Side-chain changes in a minibinder for photosystem reaction center subunit H

The target was photosystem reaction center subunit H from Rhodospirillales, or possibly one domain of it: MASPIPQTQSTLEQRETYSLIGANKVNGTNIYNPKGDHLGEVDEVMIDKLSGKVAYAVATFGGFLGLGQSRYALPWSVLSYDTGKSGYVVNLDADTLKKAPRYENEAELSDREWGTRLHDYYGIPPYWL

The starting design was a minibinder of 82 residues: SFSDAGLTEEQRAARKNFERNSQSVEHMAEYLIREARKGGPSEKKLELLRESLAALEAAAAEVGEDIEYIYALVRELYALLQ

Predicted starting complex, target first:
Amino acid sequence: MASPIPQTQSTLEQRETYSLIGANKVNGTNIYNPKGDHLGEVDEVMIDKLSGKVAYAVATFGGFLGLGQSRYALPWSVLSYDTGKSGYVVNLDADTLKKAPRYENEAELSDREWGTRLHDYYGIPPYWL
Amino acid sequence: SFSDAGLTEEQRAARKNFERNSQSVEHMAEYLIREARKGGPSEKKLELLRESLAALEAAAAEVGEDIEYIYALVRELYALLQ
């Protein structure tokens, strides 16, 4: 096993595998609809400090030029990773996202009444249950 | 008292913005390279990549980073489209 490994294996060097992605790299990962239209990107992943569960993906929608983009909290299971797109797929349209519960500051993401409304909106059991 | 931390709040935000944009363009370029091998991405997707690259260039300039690794991916994409 003496041959050097070619440096064409960039995904291994970037802390990403077929099934795992490093937390620092998940930010900026693109989000598409099932047809492949670009919807936005992951801005942040919010992890429950105690359980280690992913509470939310915080996404920005409205294209690549991010100044003034609105942020949306998505329960993690709304996202399906697609290795062919190097990104996530959501089966939601922009109008559905615009009607979702919104937040103004990070403290609201921990509010259980707000979180219950968000999870109810998407039909997903809350991460803290 | 004086802090030895390197960056101001504004500088940290600019660097985070650069990192997010660079990862988004990198992933998009990888996707479009695969599309190019299968029959080519739509002109709409190529236009989005160009716009995203322009935004990344501005972000890179703000933080003083080069993006040659991104240019390498984009060159690979356009070579496949010839």

The site spanned several strands of the target and the loops and helices around them. The binder's first helix made most of the starting contacts. Its Arg20 paired with the target's acidic Glu41 and Asp43, its Ser24 hydrogen bonded to target Gly28, Asn30 and Glu41, and its Tyr31 lay against target Tyr32 and Lys85. The second helix reached the target's His38 and Phe64.

All structures, and all verdicts on whether binding rose, fell or held steady, came from computation rather than measurement. Each round tested a mutation against the best sequence so far, called the working design.

The first round changed histidine 27 to arginine, in the binder's first helix, and the variant underperformed in silico. The histidine had rested against the target's Thr29 and Ser86. With arginine, the binder could not be placed reliably, so there were no new contacts to explain the result. The starting sequence remained the working design.

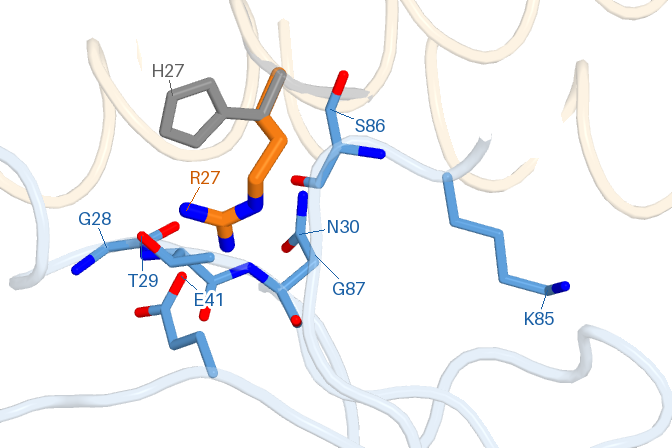
Histidine 27 to arginine, overlaid on the earlier pose, with the old side chain gray, the new one orange, and target residues including Thr29 and Ser86 blue. Dashes in these pictures mark polar contacts in a single prediction; the text goes by what most predictions agree on, which may be fewer bonds.

Changing arginine 20 to serine, earlier in the same helix, decreased predicted affinity. The arginine had lain against the target's Gly28 and Glu41 and formed salt bridges with Glu41 and Asp43. No dependable pose emerged for the variant, but serine is short and neutral, so the lost attraction to this acidic patch was a likely cause. The arginine stayed.

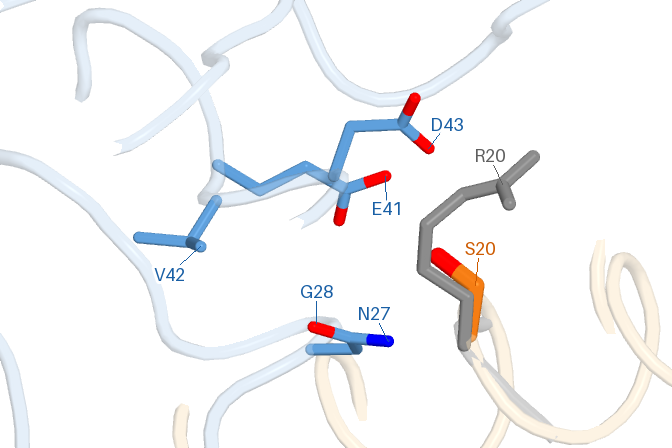
Arginine 20 to serine, overlaid on the earlier pose near target Gly28, Glu41 and Asp43.

Next came glutamine 23 to tyrosine, and the modelled interaction got weaker. From the first helix, the glutamine had touched the target's Lys25 and hydrogen bonded to the backbone of Asn27. The variant's placement was uncertain, though a bulky ring may have fitted poorly where a slender amide had approached the main chain. The mutation was dropped.

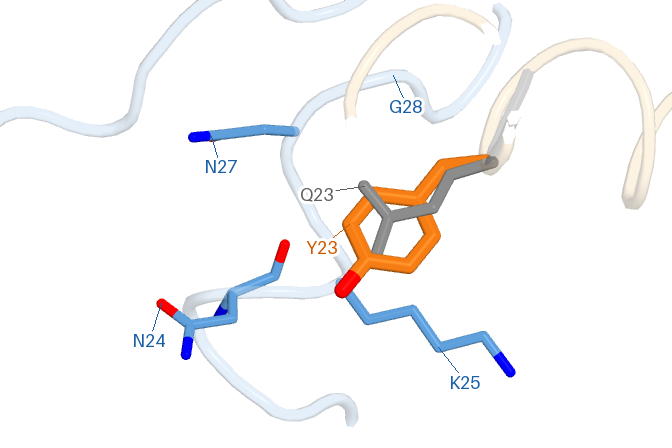
Glutamine 23 to tyrosine, overlaid on the earlier pose near target Lys25 and Asn27.

In the second helix, mutating lysine 45 to asparagine greatly increased predicted affinity. The lysine had only grazed the target's Gly36, whereas the asparagine hydrogen bonded to that loop residue's backbone. A short amide can engage exposed main chain while giving up less freedom of motion than a lysine would, and this may have anchored the second helix. Asn45 entered the working design.

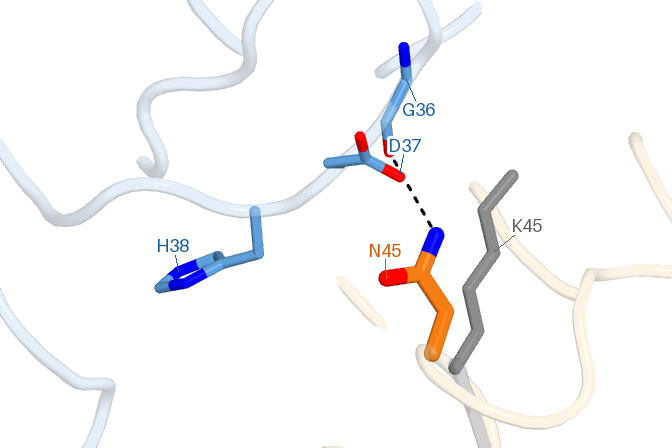
Lysine 45 to asparagine, beside target Gly36, Asp37 and His38.

The mutation of glutamate 26 to alanine left predicted affinity about the same. In the working design at that stage, this first-helix glutamate merely brushed the target's Ser10 and Leu12, and alanine kept a faint contact with Leu12. There was apparently little to lose by trimming it. The glutamate was retained.

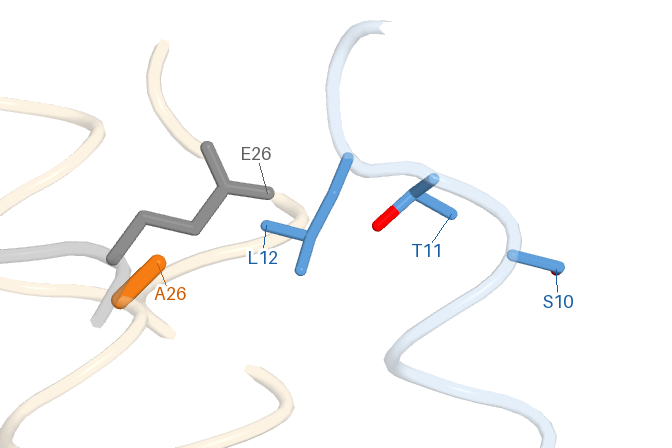
Glutamate 26 to alanine, beside target Ser10, Thr11 and Leu12.

Histidine 27 to arginine then came up again, now with Asn45 in the binder, and it outperformed the working design in silico. The histidine had been resting on the target's Ser86. The arginine stretched along target Leu12, Thr29 and Ser86, formed a salt bridge with Glu16 and hydrogen bonded to the Ser86 backbone. The binder's Glu26 also gained hydrogen bonds to the side chain and backbone of target Thr11. These gains seemed to outweigh the nearby positive charge of target Lys25, and Arg27 was carried forward.

Only binder position 45 distinguished this variant from the one in the first round. Perhaps the arginine could pay off only once the second helix was secured. Whatever the mechanism, the mutation's predicted effect depended on the sequence around it.

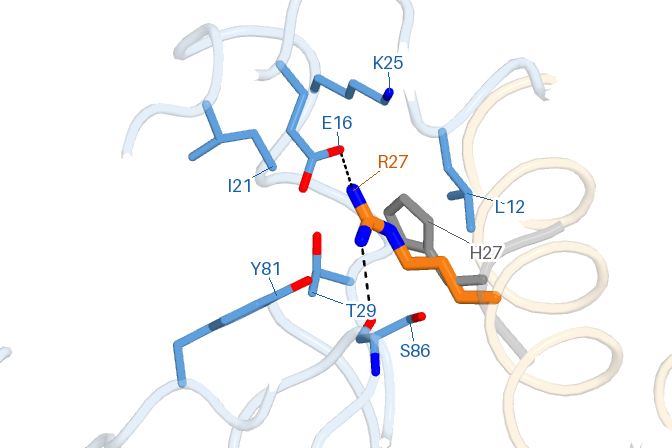
Histidine 27 to arginine, among target Leu12, Glu16, Lys25, Thr29 and Ser86.

With leucine 48 to aspartate, in the second helix, the modelled interface improved. The leucine had leaned on the target's His38, and the aspartate kept that contact while adding a hydrogen bond to it. A histidine ring can donate a hydrogen bond to a carboxylate, which probably made aspartate the more suitable partner. The binder's Arg27 also gained a hydrogen bond to target Tyr81. Asp48 joined the working design.

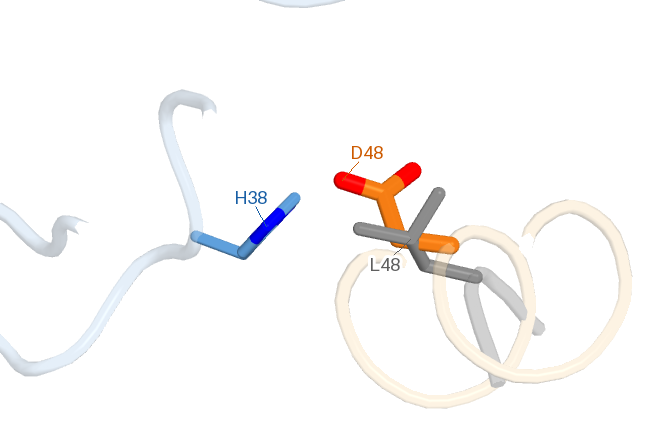
Leucine 48 to aspartate, next to target His38.

Changing tyrosine 31 to glutamine made the modelled interaction much weaker. This first-helix tyrosine had set its ring against the target's Tyr32 and Lys85 while hydrogen bonding to the backbone of Gly36. The variant had no trustworthy pose. Glutamine can form hydrogen bonds, but it presumably lacked the reach and broad face needed here. The tyrosine was kept.

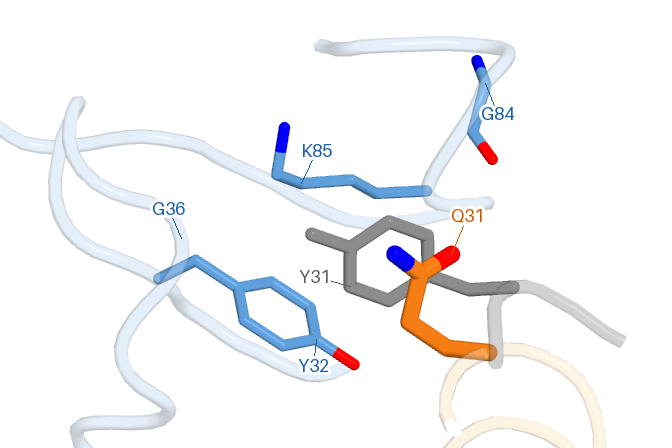
Tyrosine 31 to glutamine, with target Tyr32, Gly36 and Lys85.

The next round took aspartate 48 to asparagine, and predicted affinity decreased sharply. Although nearly the same shape, asparagine lost the hydrogen bond to the target's His38 and hardly met that residue at all. The binder's Arg27 also lost its hydrogen bonds to target Tyr81 and the Ser86 backbone. Since aspartate had beaten both leucine and asparagine, its negative charge seemed to matter, and it remained in place.

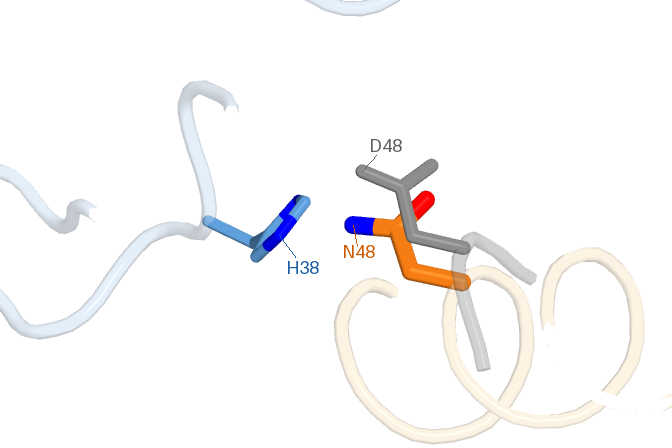
Aspartate 48 to asparagine, next to target His38.

Mutating glutamate 30 to glutamine, in the first helix, made no appreciable difference in silico. The glutamate had skimmed the target's Leu12 and Ser86, and the glutamine settled more closely on Leu12. Neither made a salt bridge or hydrogen bond to the target, which may be why the charge was dispensable. The working design was unchanged.

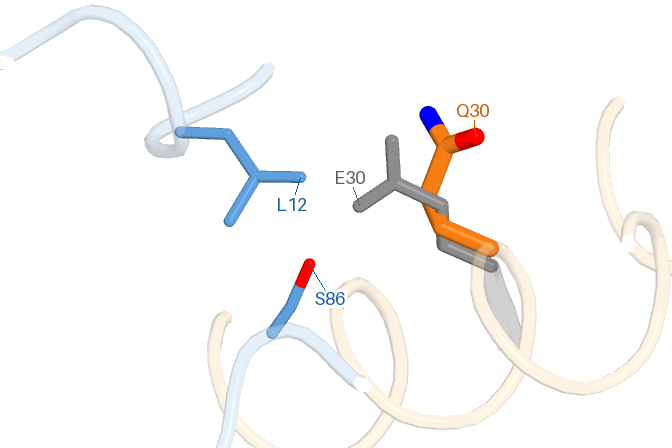
Glutamate 30 to glutamine, near target Leu12 and Ser86.

After the mutation of arginine 27 to asparagine, the modelled interface deteriorated. The asparagine still met the target's Ser86, but gave up the salt bridge to Glu16, the contacts with Leu12 and Thr29, and the hydrogen bonds to Tyr81 and the Ser86 backbone. Like histidine, it appeared to lack the length and charge that served this version of the binder. Arg27 was retained.

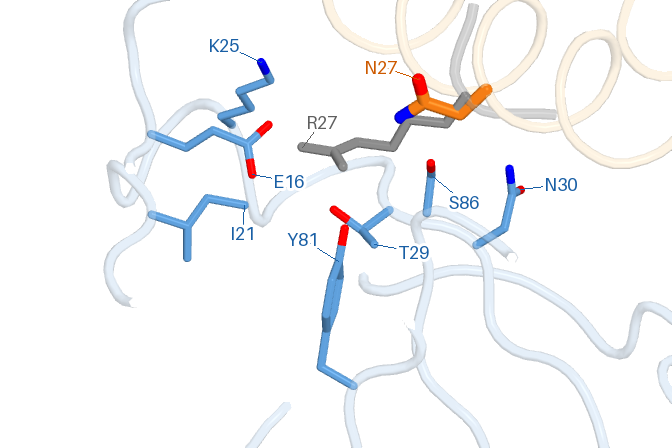
Arginine 27 to asparagine, among target Glu16, Thr29, Tyr81 and Ser86.

The variant taking tyrosine 31 to tryptophan underperformed by a wide margin in silico. The larger ring still lay against the target's Tyr32 and Lys85 and pressed on Gly36, but the hydrogen bond to the Gly36 backbone was gone. So were the hydrogen bonds from binder Arg27 to target Tyr81 and from binder Arg34 to target Ser86. An aromatic face alone seemed insufficient, and the extra bulk may have shifted the helix. The working design kept its tyrosine.

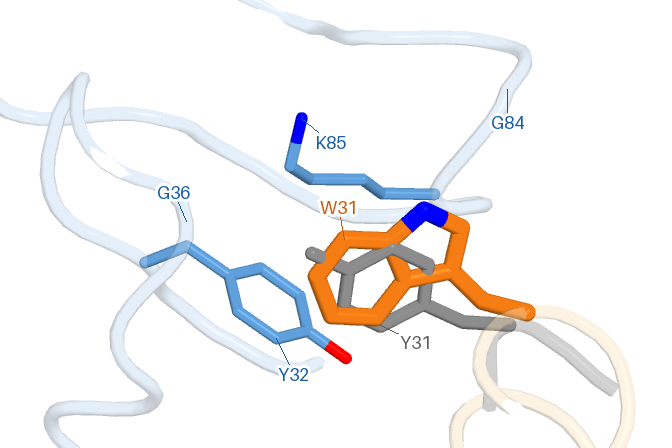
Tyrosine 31 to tryptophan, with target Tyr32, Gly36 and Lys85.

Glutamine 23 to lysine brought a large decrease in predicted affinity. The glutamine had by then been hydrogen bonding to the backbones of target Lys25 and Asn27. The lysine bonded to the backbone of target Asn24 instead and came close to the like charge of target Arg15. The binder's Arg27 gained a bond to the target's Lys25 backbone but lost its links to Glu16, Tyr81 and the Ser86 backbone. Repulsion and this rearrangement could both have contributed, and the lysine was discarded.

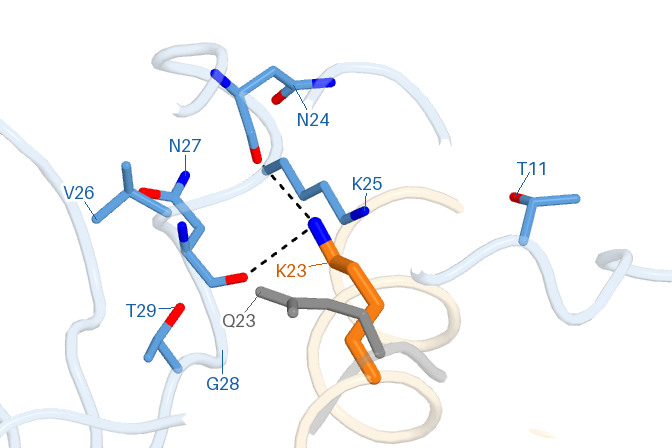
Glutamine 23 to lysine, beside target Asn24, Lys25 and Asn27.

With arginine 34 to histidine, further along the first helix, the modelled interaction held steady. The arginine had hydrogen bonded to the target's Ser86 and the backbone of Gly84, while the histidine only just reached Gly84. The contacts did not explain why losing those bonds cost so little. Arg34 stayed in the working design.

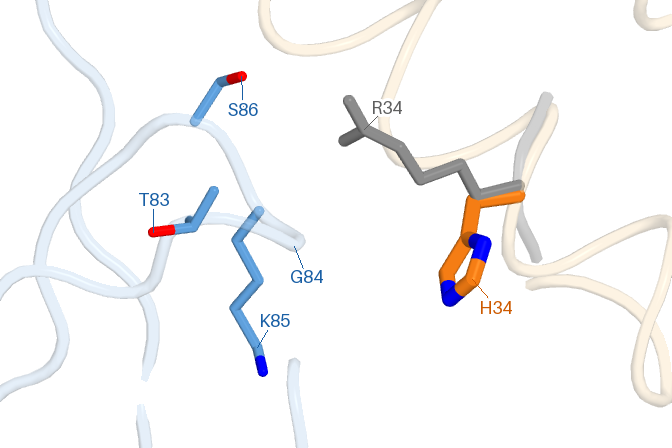
Arginine 34 to histidine, near target Gly84 and Ser86.

Another round changed tyrosine 31 to isoleucine, and the modelled interface deteriorated severely. The variant could not be positioned with any certainty. Isoleucine is hydrophobic, but it has neither a flat ring for the target's Tyr32 and Lys85 nor a hydroxyl for the Gly36 backbone. Together with the glutamine and tryptophan results, this suggested that the position needed both features. Tyr31 remained.

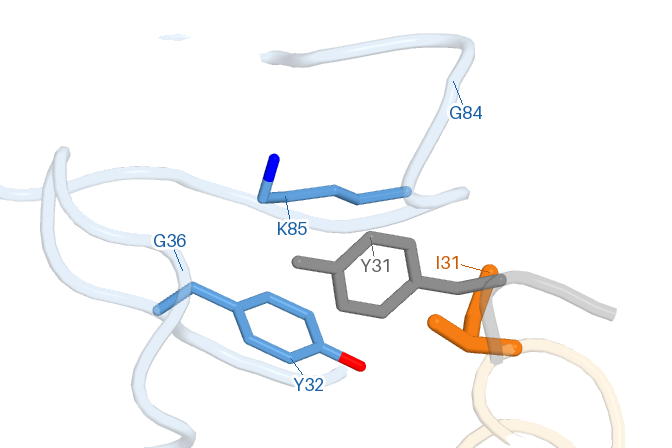
Tyrosine 31 to isoleucine, with target Tyr32, Gly36 and Lys85.

Changing glutamine 23 to asparagine made the modelled interaction stronger. The asparagine preserved the hydrogen bonds to the backbones of target Lys25 and Asn27 and added one to Thr29. Being a methylene group shorter, it apparently held its amide at a better distance, in a spot that had not favored the larger tyrosine or lysine. Asn23 was carried into the working design.

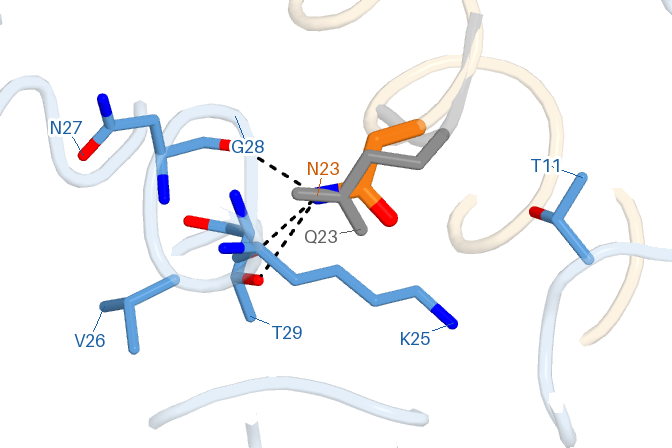
Glutamine 23 to asparagine, beside target Lys25, Asn27 and Thr29.

Lysine 44 to arginine, in the second helix, performed on a par with the working design in silico. The lysine had hydrogen bonded to the backbone of the target's His38, while the arginine lay against target Phe64 instead. The exchange may have been roughly even, and the lysine was kept.

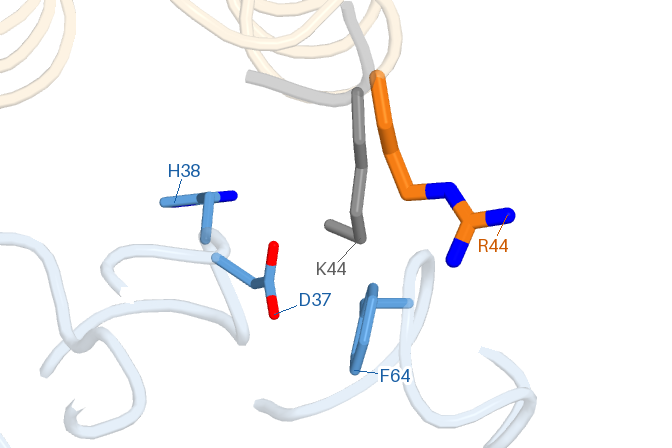
Lysine 44 to arginine, near target His38 and Phe64.

Mutating serine 24 to arginine left the modelled interface about as good as before. The arginine kept the hydrogen bond from its own backbone to target Asn30 and formed a salt bridge alongside target Glu41. It gave up the serine's main-chain bond and contact with target Gly28 and its side-chain hydrogen bonds to Asn30 and Glu41. The binder's Lys44 also lost its bond to the target's His38 backbone. The new charge pair plausibly offset these losses, and the serine stayed.

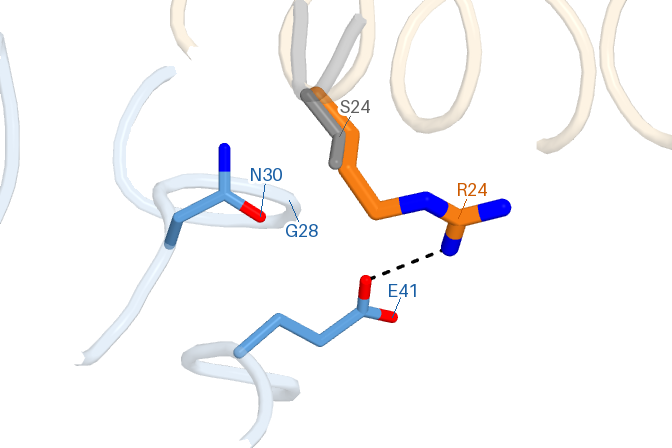
Serine 24 to arginine, with target Gly28, Asn30 and Glu41.

In a binder loop, aspartate 66 to methionine left predicted affinity essentially unchanged. The aspartate had made glancing contact with the target's Gln7, and the methionine did the same with Pro6 and Gln7. The position seemed too peripheral for either chemistry to matter, and the mutation was not kept.

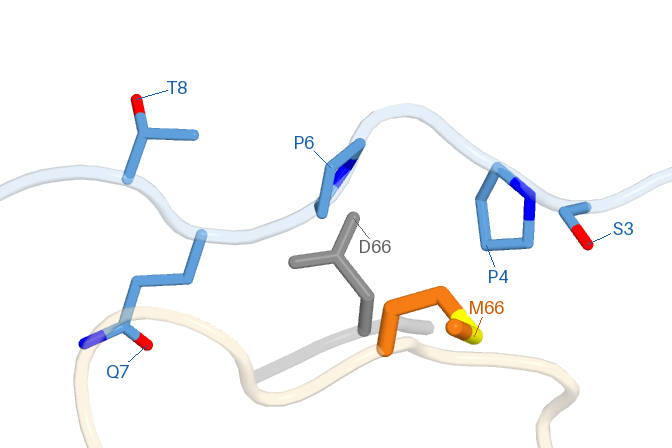
Aspartate 66 to methionine, near target Pro6 and Gln7.

The best design overall combined glutamine 23 to asparagine, histidine 27 to arginine, lysine 45 to asparagine and leucine 48 to aspartate. It far outperformed the start in silico, and its interface was predicted with confidence. Its sequence was: SFSDAGLTEEQRAARKNFERNSNSVERMAEYLIREARKGGPSEKNLEDLRESLAALEAAAAEVGEDIEYIYALVRELYALLQ

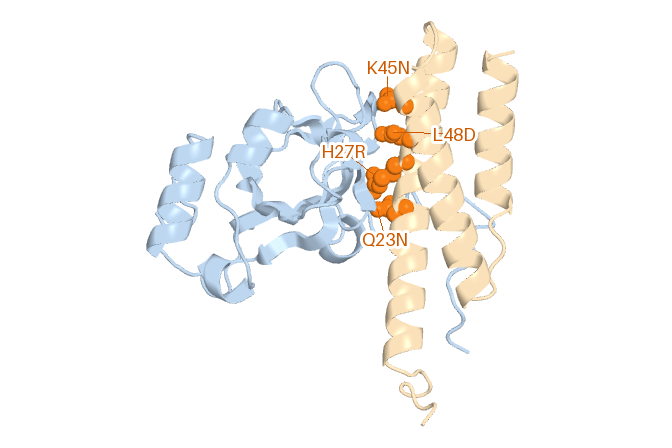
The whole final complex, with the target pale blue, the binder pale orange and the side chains that differ from the start shown as orange spheres.

For this target, the predictions favored a largely polar binder face with side chains sized to meet exposed backbone. On the first helix, that meant arginine at 20 for the acidic patch around target Glu41, a compact asparagine at 23 for the target's Thr29 and nearby main chain, and tyrosine at 31, with its ring on target Tyr32 and Lys85 and its hydroxyl toward Gly36. On the second helix, they favored asparagine at 45 for the backbone of target Gly36 and His38, and a negatively charged aspartate at 48 for the His38 ring. With Asn45 present, they also preferred a long, positive arginine at 27 that reached target Glu16.

Binder positions 24, 26, 30, 34, 44 and 66 each tolerated the one substitution tried, although 26 was tested before it gained its hydrogen bonds. The changes to avoid, by these predictions, were shortening the arginines at 20 and 27 to small neutral residues, putting a bulky ring or positive charge at 23, neutralizing the aspartate at 48, and replacing the tyrosine at 31, even with the aromatic tryptophan.